# A minibinder against damage-inducible protein DinB

The target, damage-inducible protein DinB from Bacillaceae: MSKIEEIHEGWLRHRLVLQELLETIDNNHINFKPWEGAYSMGSLAVHIATSTDMFVKSVKNGVFTPPAANQFETMEDVRDIVQRLTEVTKEELGSLSHSQLLEKIEINRFYVPGSLWISNAADHEIHHKGQLFTYARMVGVEKVPFFIKQPSKKQ

The starting binder, 88 residues long: QTLLEEHEEQMRRLLAKAERLLARGERRGRFDPGDDDDEMAEAEEVLLEMQKVRIFVDLDTGEPDVVEVAREVDDAIARMRRVLAASR

Structure prediction before any mutation:
Amino acid sequence: MSKIEEIHEGWLRHRLVLQELLETIDNNHINFKPWEGAYSMGSLAVHIATSTDMFVKSVKNGVFTPPAANQFETMEDVRDIVQRLTEVTKEELGSLSHSQLLEKIEINRFYVPGSLWISNAADHEIHHKGQLFTYARMVGVEKVPFFIKQPSKKQ
Amino acid sequence: QTLLEEHEEQMRRLLAKAERLLARGERRGRFDPGDDDDEMAEAEEVLLEMQKVRIFVDLDTGEPDVVEVAREVDDAIARMRRVLAASR
Repeated sequence: MSKIEEIHEGWLRHRLVLQELLETIDNNHINFKPWEGAYSMGSLAVHIATSTDMFVKSVKNGVFTPPAANQFETMEDVRDIVQRLTEVTKEELGSLSHSQLLEKIEINRFYVPGSLWISNAADHEIHHKGQLFTYARMVGVEKVPFFIKQPSKKQ
Repeated sequence: QTLLEEHEEQMRRLLAKAERLLARGERRGRFDPGDDDDEMAEAEEVLLEMQKVRIFVDLDTGEPDVVEVAREVDDAIARMRRVLAASR
């Protein structure tokens, strides 16, 4: 299995759980914050998907590609944004070449290989997904999914 | 000087530039494409630079002054996008 295929599978196994977790969150919790200044529930979920999209597009394009604006009012809007960006990232991450992973890209004075930007995107997503599990528990969700999607069983 | 302090200073400088541009652009409903002092080109540059530095400051940092500036930058980014869109 190539390095890109391993990264893609690992990322997707976490993203699928994010989508499952979002199904457990009622709309009345969209604005929940654990402290003043924190991301809200809805904004944290969107931040995960748009940040990964930005990193992947920046590596794909070889140049910083700023995140798109994503407006939402409801948790259903949040789930729709995350679902749409999941499909986009599945395709774009899977299309990255080994040369794109090796080429250095500068973002805000940091000049590092595309592979490091992609690794940072995956780590950042896992970090915030862990926060979102805690948010869900704080607002009363009792049953949350396992933290990562199990790999497919052999036949 | 720490990286967090450097990013905070960068955000404050960019925010000052953005607010100057927005003071005129929001009142007029657009940024003007000028000759030598292209307001629209400056606004696009400031927006891009704010988006770059913002990546390195996450709101869960816990530093209140940094979080406050980052939220002001997020607000400025949204406002700059709206005025730039109206300027097409």

Binder helix 2 lay against a hydrophobic target surface that included Met54, Phe55, Phe64 and Trp117. The binder loop that followed reached target Tyr39 and a cluster of histidines. Helix 1 sat beside the target's Asn108 to Phe110 segment, and helix 3 met target loops near Gly37 and Pro67.

All structures here were modelled, and each effect on binding was a computed judgment of the interface, never a measurement. Each round changed the baseline, the best binder so far, and its changes were kept only if they improved on it.

## The end of helix 2 and its surroundings

Round 1 was p.Gln10Ile + p.Ile55Arg + p.Asp58Glu. Binder Gln10 had hydrogen-bonded to target Asn108, Ile55 had rested on target Met54, Phe55 and Phe64, and Asp58 had hydrogen-bonded to target Tyr39, His124 and His128. Predicted binding was weaker. Glu58 kept those bonds and added target His47, but Ile10 held no steady contact, and Arg55 left both phenylalanines and bonded to target Ser51. Putting a charge on that hydrophobic patch may have been costly.

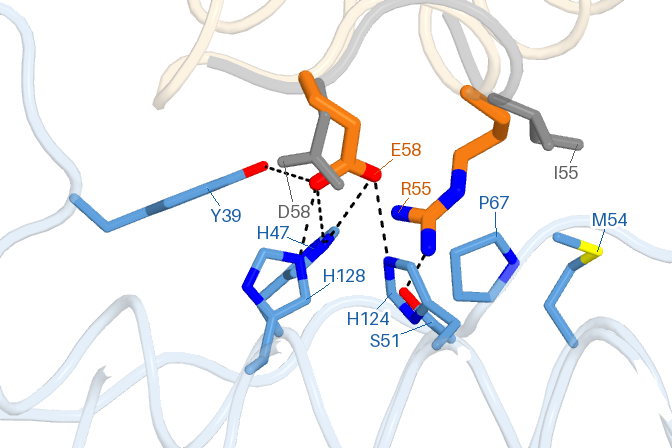
Binder p.Ile55Arg + p.Asp58Glu near target Tyr39, Ser51, Met54 and His124, with old side chains gray, new ones orange and target residues blue. Here and below, any dashes link polar atoms that lie close in one sampled model; the text counts only contacts that most of the models share.

Round 2, p.Ile55Phe + p.Asp58Gln + p.Leu59Tyr, revisited two of those positions and replaced binder Leu59, which had leaned on target Tyr39. The design underperformed in silico. The new ring at 55 found target His47, Met54, Phe55 and His124, but Gln58 lost the bonds to target His124 and His128, and Tyr59 had no stable partner. The loop's losses probably outweighed any extra packing.

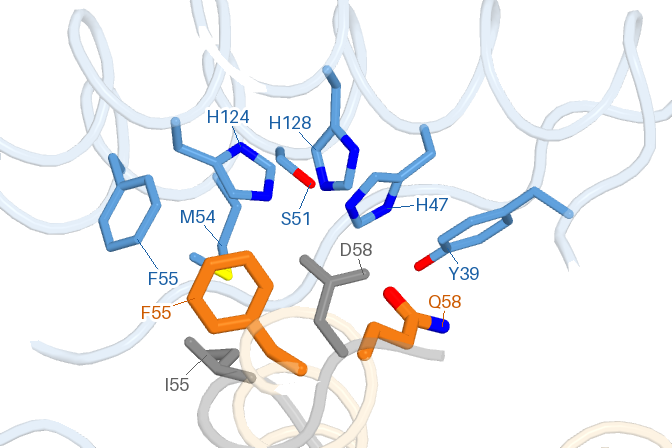
Binder p.Ile55Phe + p.Asp58Gln among target Tyr39, His47, Met54 and Phe55.

Round 3 tried p.His7Tyr + p.Arg54Glu + p.Val67Thr. Binder His7 had grazed target Asn108 and Phe110, Arg54 had grazed target Tyr39, and Val67 had sat against target Gly37. Computed binding went down. Tyr7 stayed marginal, Glu54 lost touch and Thr67 kept its contact, small shifts that did not explain the result.

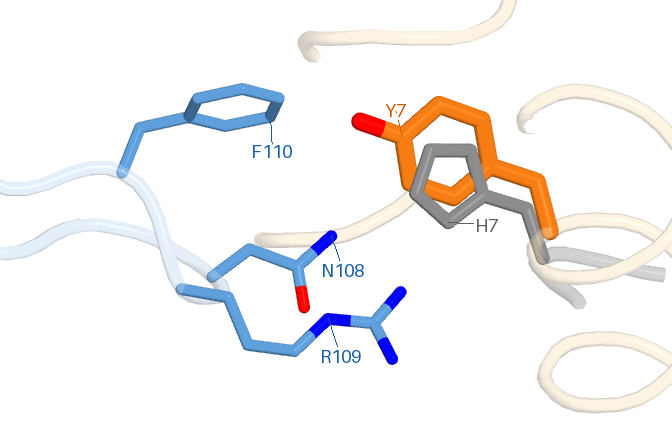
Binder p.His7Tyr beside target Asn108, Arg109 and Phe110.

In round 4, p.Leu59Ser alone replaced the binder leucine lying against target Tyr39. This variant was predicted to bind worse. Serine only brushed target Gly37 and Tyr39, and binder Asp58 lost its bond to that tyrosine. A sizeable aliphatic side chain here seemed to steady the loop against the ring.

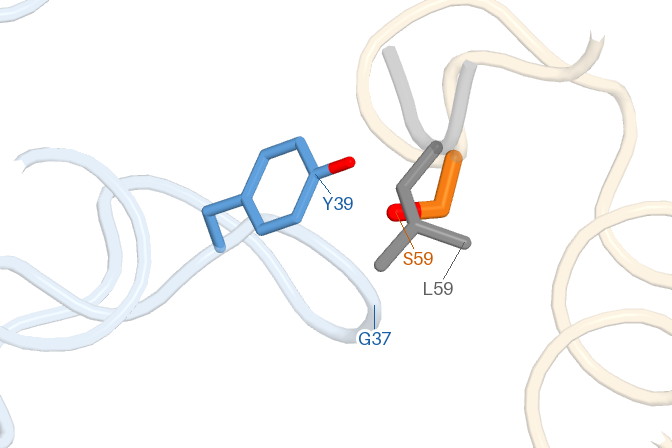
Binder p.Leu59Ser beside target Gly37 and Tyr39.

## The flanking helices and the loop

Round 5 combined p.Leu3Gln + p.Leu59Ala + p.Arg81Lys. Besides Leu59 on target Tyr39, it replaced binder Leu3, which skimmed target Phe110, and Arg81, which bonded to the backbone of target Pro67 and touched Ala69. Predicted binding was far weaker, and the binder could not be placed reliably. Alanine plausibly shared serine's lack of reach, though the other changes could have contributed.

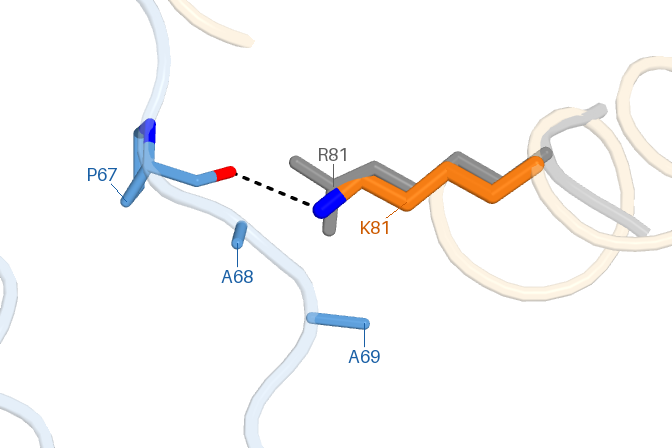
Binder p.Arg81Lys near target Pro67, Ala68 and Ala69.

Round 6 was p.Gln51Tyr + p.Asp60Thr + p.Arg71Tyr. Binder Gln51 had lain on target Phe64 and Pro66. Asp60 had touched target Trp35 and bonded to His127 and Gln131, while Arg71 had bonded to the backbone of target Gly37 and Ala38. Computed binding fell sharply, leaving no trustworthy arrangement to inspect. Two hydrogen-bonding sites had been altered together, so the loss could not be assigned.

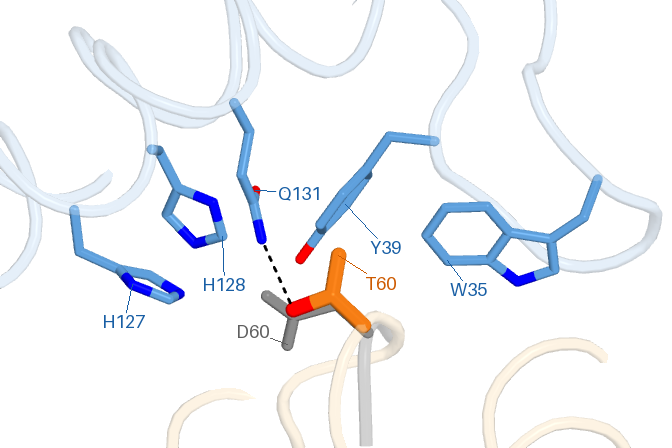
Binder p.Asp60Thr near target Trp35, His127 and Gln131.

## Helix 2 and the polar contacts on either side

Round 7 made one change, p.Lys52Leu, where the binder lysine had lain against target Phe64 and Asn108. The design underperformed badly in silico, with no dependable docking. Leucine might seem a natural partner for phenylalanine, but its branched end may have needed room that a slender, flexible lysine did not.

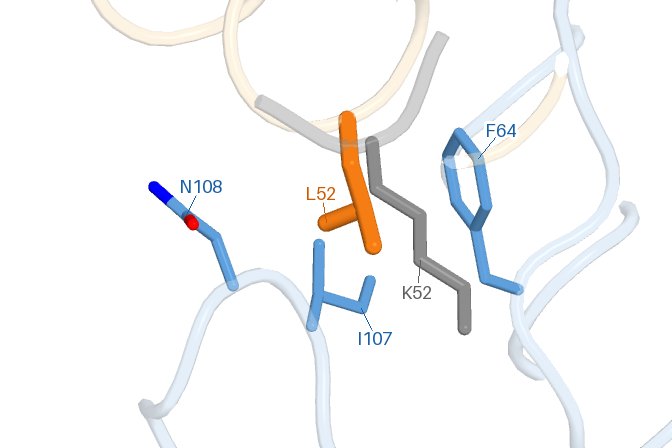
Binder p.Lys52Leu beside target Phe64, Ile107 and Asn108.

Round 8 introduced p.Leu3Phe + p.Phe56Trp + p.Asp58Trp. Binder Phe56 had nestled among target Ile107, Asn108, Phe110 and Trp117, with Leu3 at the edge of Phe110 and Asp58 at the target histidines. The variant was predicted to bind much worse, and its position was uncertain. Three larger side chains may have overfilled the interface.

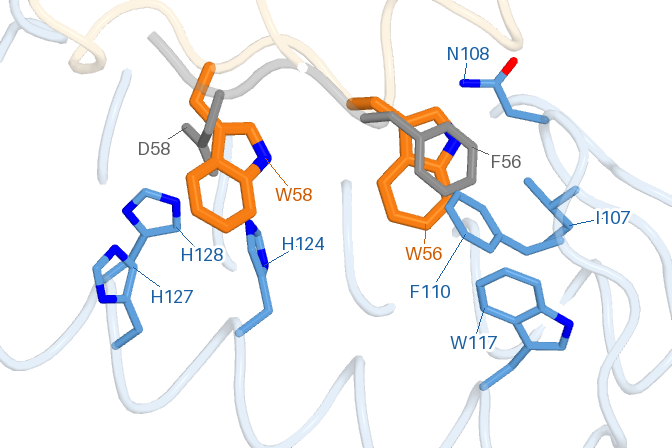
Binder p.Phe56Trp + p.Asp58Trp near target Phe110, Trp117, His124 and His128.

Round 9 tested p.Asp58Arg by itself, replacing the binder carboxylate bonded to target Tyr39, His124 and His128. Computed binding dropped steeply, and no convincing complex emerged. A long, positive hydrogen-bond donor was probably a poor substitute for a compact acceptor among those side chains.

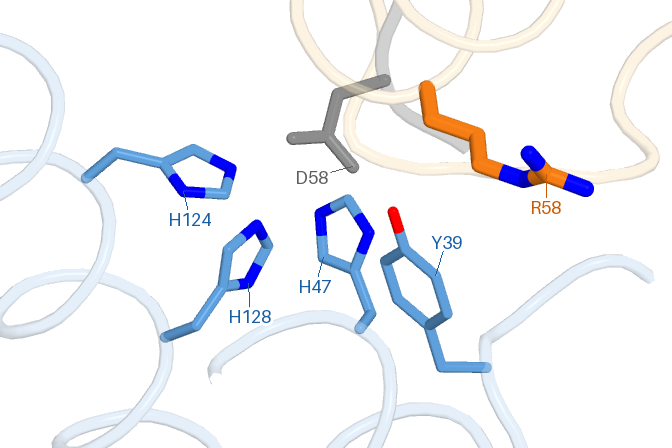
Binder p.Asp58Arg among target Tyr39, His47, His124 and His128.

In round 10, p.Gln10Met replaced the binder amide that bonded to target Asn108. Predicted binding was weaker. Methionine hardly reached Asn108, and binder Lys52 also lost contact with it. As with the earlier isoleucine, the missing polar group was a likely liability.

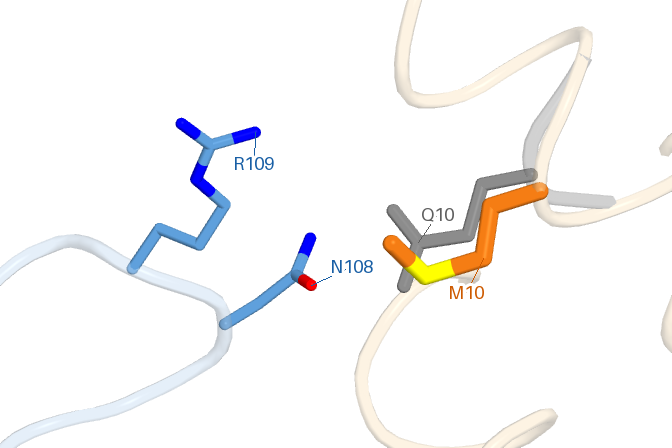
Binder p.Gln10Met beside target Asn108 and Arg109.

Round 11 applied p.Phe56Trp + p.Asp58Leu + p.Leu59Phe, altering the binder's ring near target Trp117, its acid at the histidines and its leucine on target Tyr39. It underperformed in silico and gave no reliable placement. Leucine could not supply aspartate's hydrogen bonds, although the larger aromatics were equally open to suspicion.

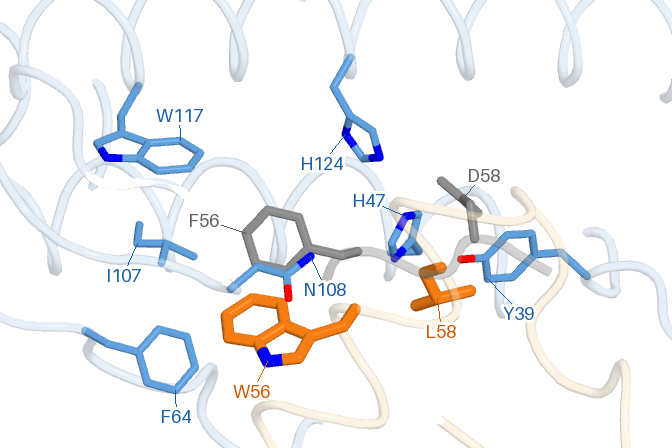
Binder p.Phe56Trp + p.Asp58Leu near target Tyr39, His47, Ile107 and Trp117.

Round 12, p.Lys52Ala, returned to the binder lysine against target Phe64 and Asn108. Computed binding went up, and this became the baseline. Alanine kept both contacts, while binder Val53 reached target Asn108 and Asp58 gained a bond to target His47. A methyl group apparently sufficed and may have let the helix settle closer.

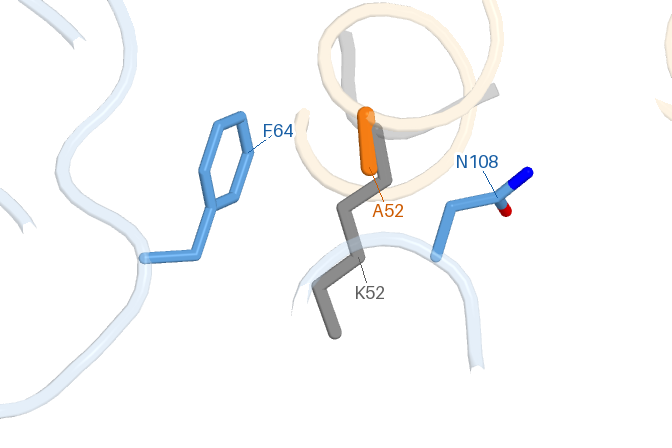
Binder p.Lys52Ala beside target Phe64 and Asn108.

## The hydrophobic patch and the Gln131 pocket

Round 13 was p.Val53Ala + p.Ile55Leu + p.Asp60Glu. Binder Val53 had touched target Asn108, Ile55 had covered target Met54, Phe55 and Phe64, and Asp60 had bonded to target His127 and Gln131. The design was predicted to bind worse. Glu60 reached target Tyr135 and the Tyr39 backbone, but Ala53 nearly lost Asn108 and Leu55 lost target Phe55. Binder Asp58 also traded its bonds to target Tyr39 and His47 for His127. Poorer helix packing may have offset the longer reach.

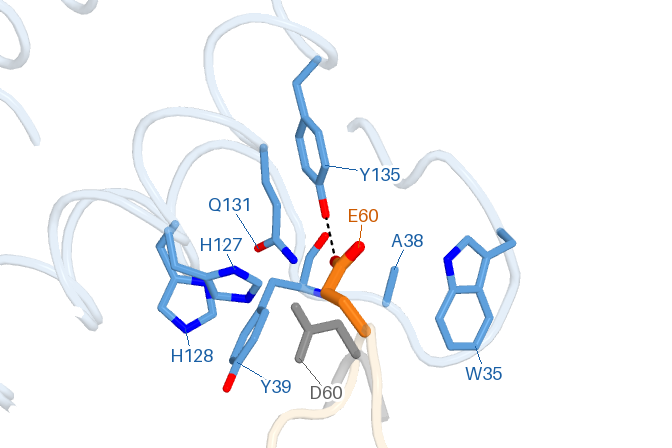
Binder p.Asp60Glu near target Tyr39, His127, Gln131 and Tyr135.

Round 14 tried p.Arg30Gly + p.Ile55Val + p.Asp60Gln, revisiting the binder's contacts with that patch and with target Gln131; loop residue Arg30 had no steady target partner. The variant outperformed the baseline in silico, and all three changes were kept. Val55 retained isoleucine's contacts and added target Ile107. Gln60 bonded to target Gln131, Tyr135 and the Tyr39 backbone, helped perhaps by an amide that both donates and accepts. Gly30 remained out of contact, and Asp58 lost its bonds to target Tyr39, His47 and His124. No one change could take the credit.

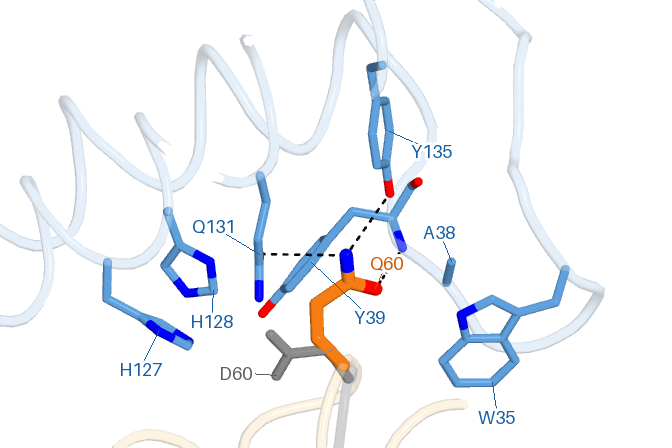
Binder p.Asp60Gln near target Ala38, Tyr39, Gln131 and Tyr135.

Round 15 combined p.Arg54Gln + p.Val55Leu + p.Arg71Lys. Binder Val55 was seated on the patch, whereas Arg54 only skimmed target Tyr39 and Arg71 by now only skimmed target Glu36 and Gly37. Predicted binding was much weaker. Gln54 made no lasting contact, Lys71 touched target Gly37, and Leu55 missed target Phe55 and Ile107. Leucine had now lost that phenylalanine twice, suggesting that a β-branched shape fitted better.

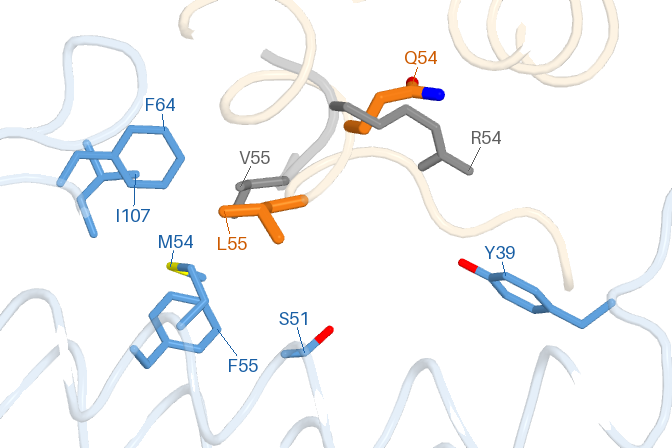
Binder p.Val55Leu + p.Arg54Gln near target Tyr39, Met54, Phe55 and Ile107.

## Around target Asn108 and Phe110

Round 16 made p.His7Leu + p.Gln10Glu + p.Leu59Ile. In this baseline, binder His7 lay on target Phe110, Gln10 bonded to target Asn108, and Leu59 rested on target Tyr39. The design was predicted to bind better and became the baseline. Glu10 kept the Asn108 bond and formed a salt bridge with target Arg109, as did binder Glu6. Leu7 made only glancing contact, Ile59 stayed on Tyr39, and Asp58 bonded to target His127. Charge pairing was a plausible source of the gain, though it was not isolated.

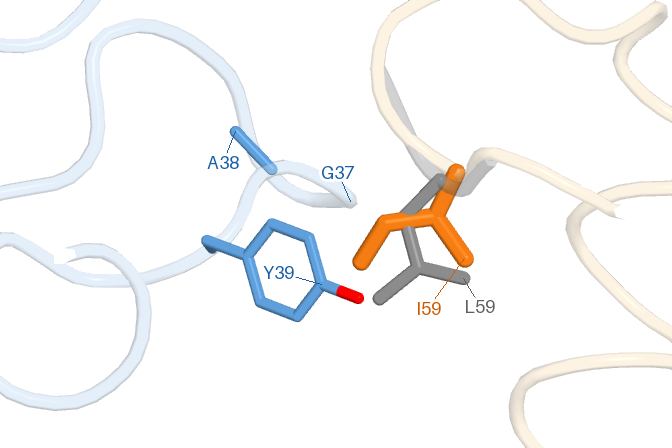
Binder p.Leu59Ile beside target Gly37, Ala38 and Tyr39.

In round 17, p.Ala52Leu enlarged the binder methyl group facing target Phe64 and Asn108. Computed binding went down heavily. Leucine added contact with target Ile107, but binder Glu10 lost its Asn108 bond, Val53 left Asn108 and Val55 left Ile107. It seemed to wedge its neighbours away, consistent with round 7.

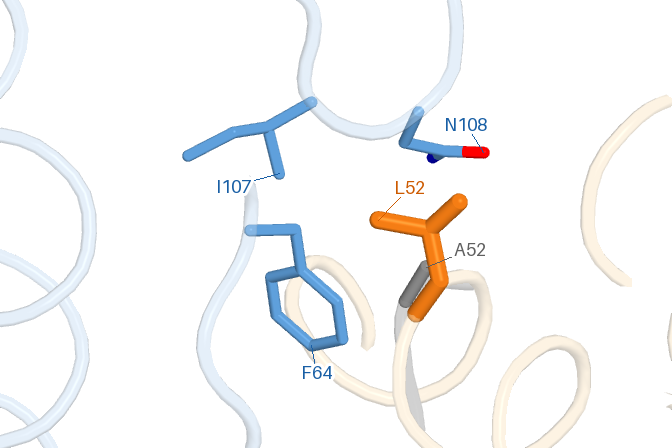
Binder p.Ala52Leu beside target Phe64, Ile107 and Asn108.

Round 18 was p.Leu3Phe + p.Leu48Phe + p.Phe56Leu. Binder Leu3 had rested on target Phe110, Leu48 on target Phe64 and Pro66, and Phe56 in the hollow by target Trp117. The variant underperformed by a wide margin in silico, and its placement was unresolved. Either crowding by the new rings or loss of the old one could have been responsible.

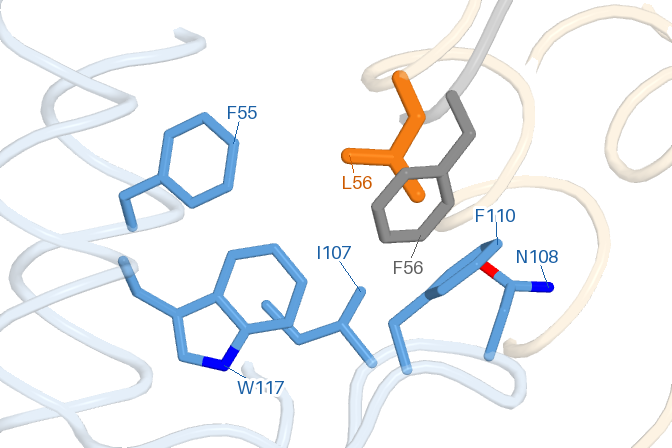
Binder p.Phe56Leu near target Ile107, Asn108, Phe110 and Trp117.

## The interface as a whole

The best design came from round 16 and carried p.His7Leu + p.Gln10Glu + p.Arg30Gly + p.Lys52Ala + p.Ile55Val + p.Leu59Ile + p.Asp60Gln. It was predicted to bind far better than the start, with a confidently modelled interface.

Its sequence: QTLLEELEEEMRRLLAKAERLLARGERRGGFDPGDDDDEMAEAEEVLLEMQAVRVFVDIQTGEPDVVEVAREVDDAIARMRRVLAASR

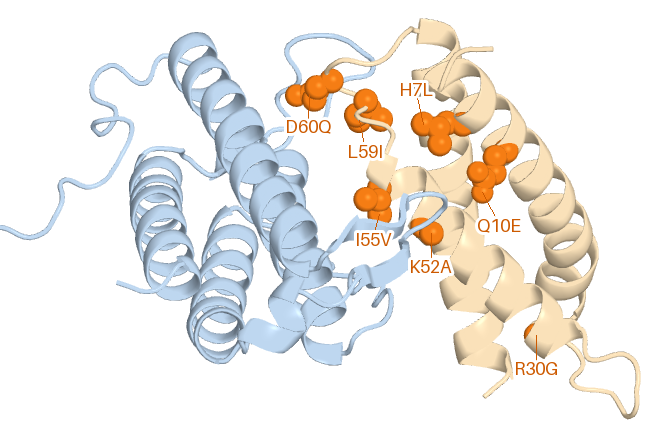
The whole final complex, with the target pale blue, the binder pale orange and side chains that differ from the start as orange spheres.

The predictions favored a close-fitting helix 2, with binder Leu48 and Gln51 on target Phe64 and Pro66, a small alanine at 52, a β-branched valine at 55 and Phe56 against target Phe110 and Trp117. In the binder loop they favored aspartate at 58 by the target histidines, an aliphatic residue at 59 on target Tyr39, and glutamine at 60 reaching target Gln131 and Tyr135. On the flanks, binder Glu6 and Glu10 paired with target Arg109, and Arg81 held the target's Pro67 backbone.

The clearest things to avoid, each tested alone, were leucine at binder position 52, arginine at 58, serine at 59 and methionine at 10. Support for the choices at 55, 56 and 60 came only from combined changes, and every design that introduced a new aromatic side chain was predicted to bind worse.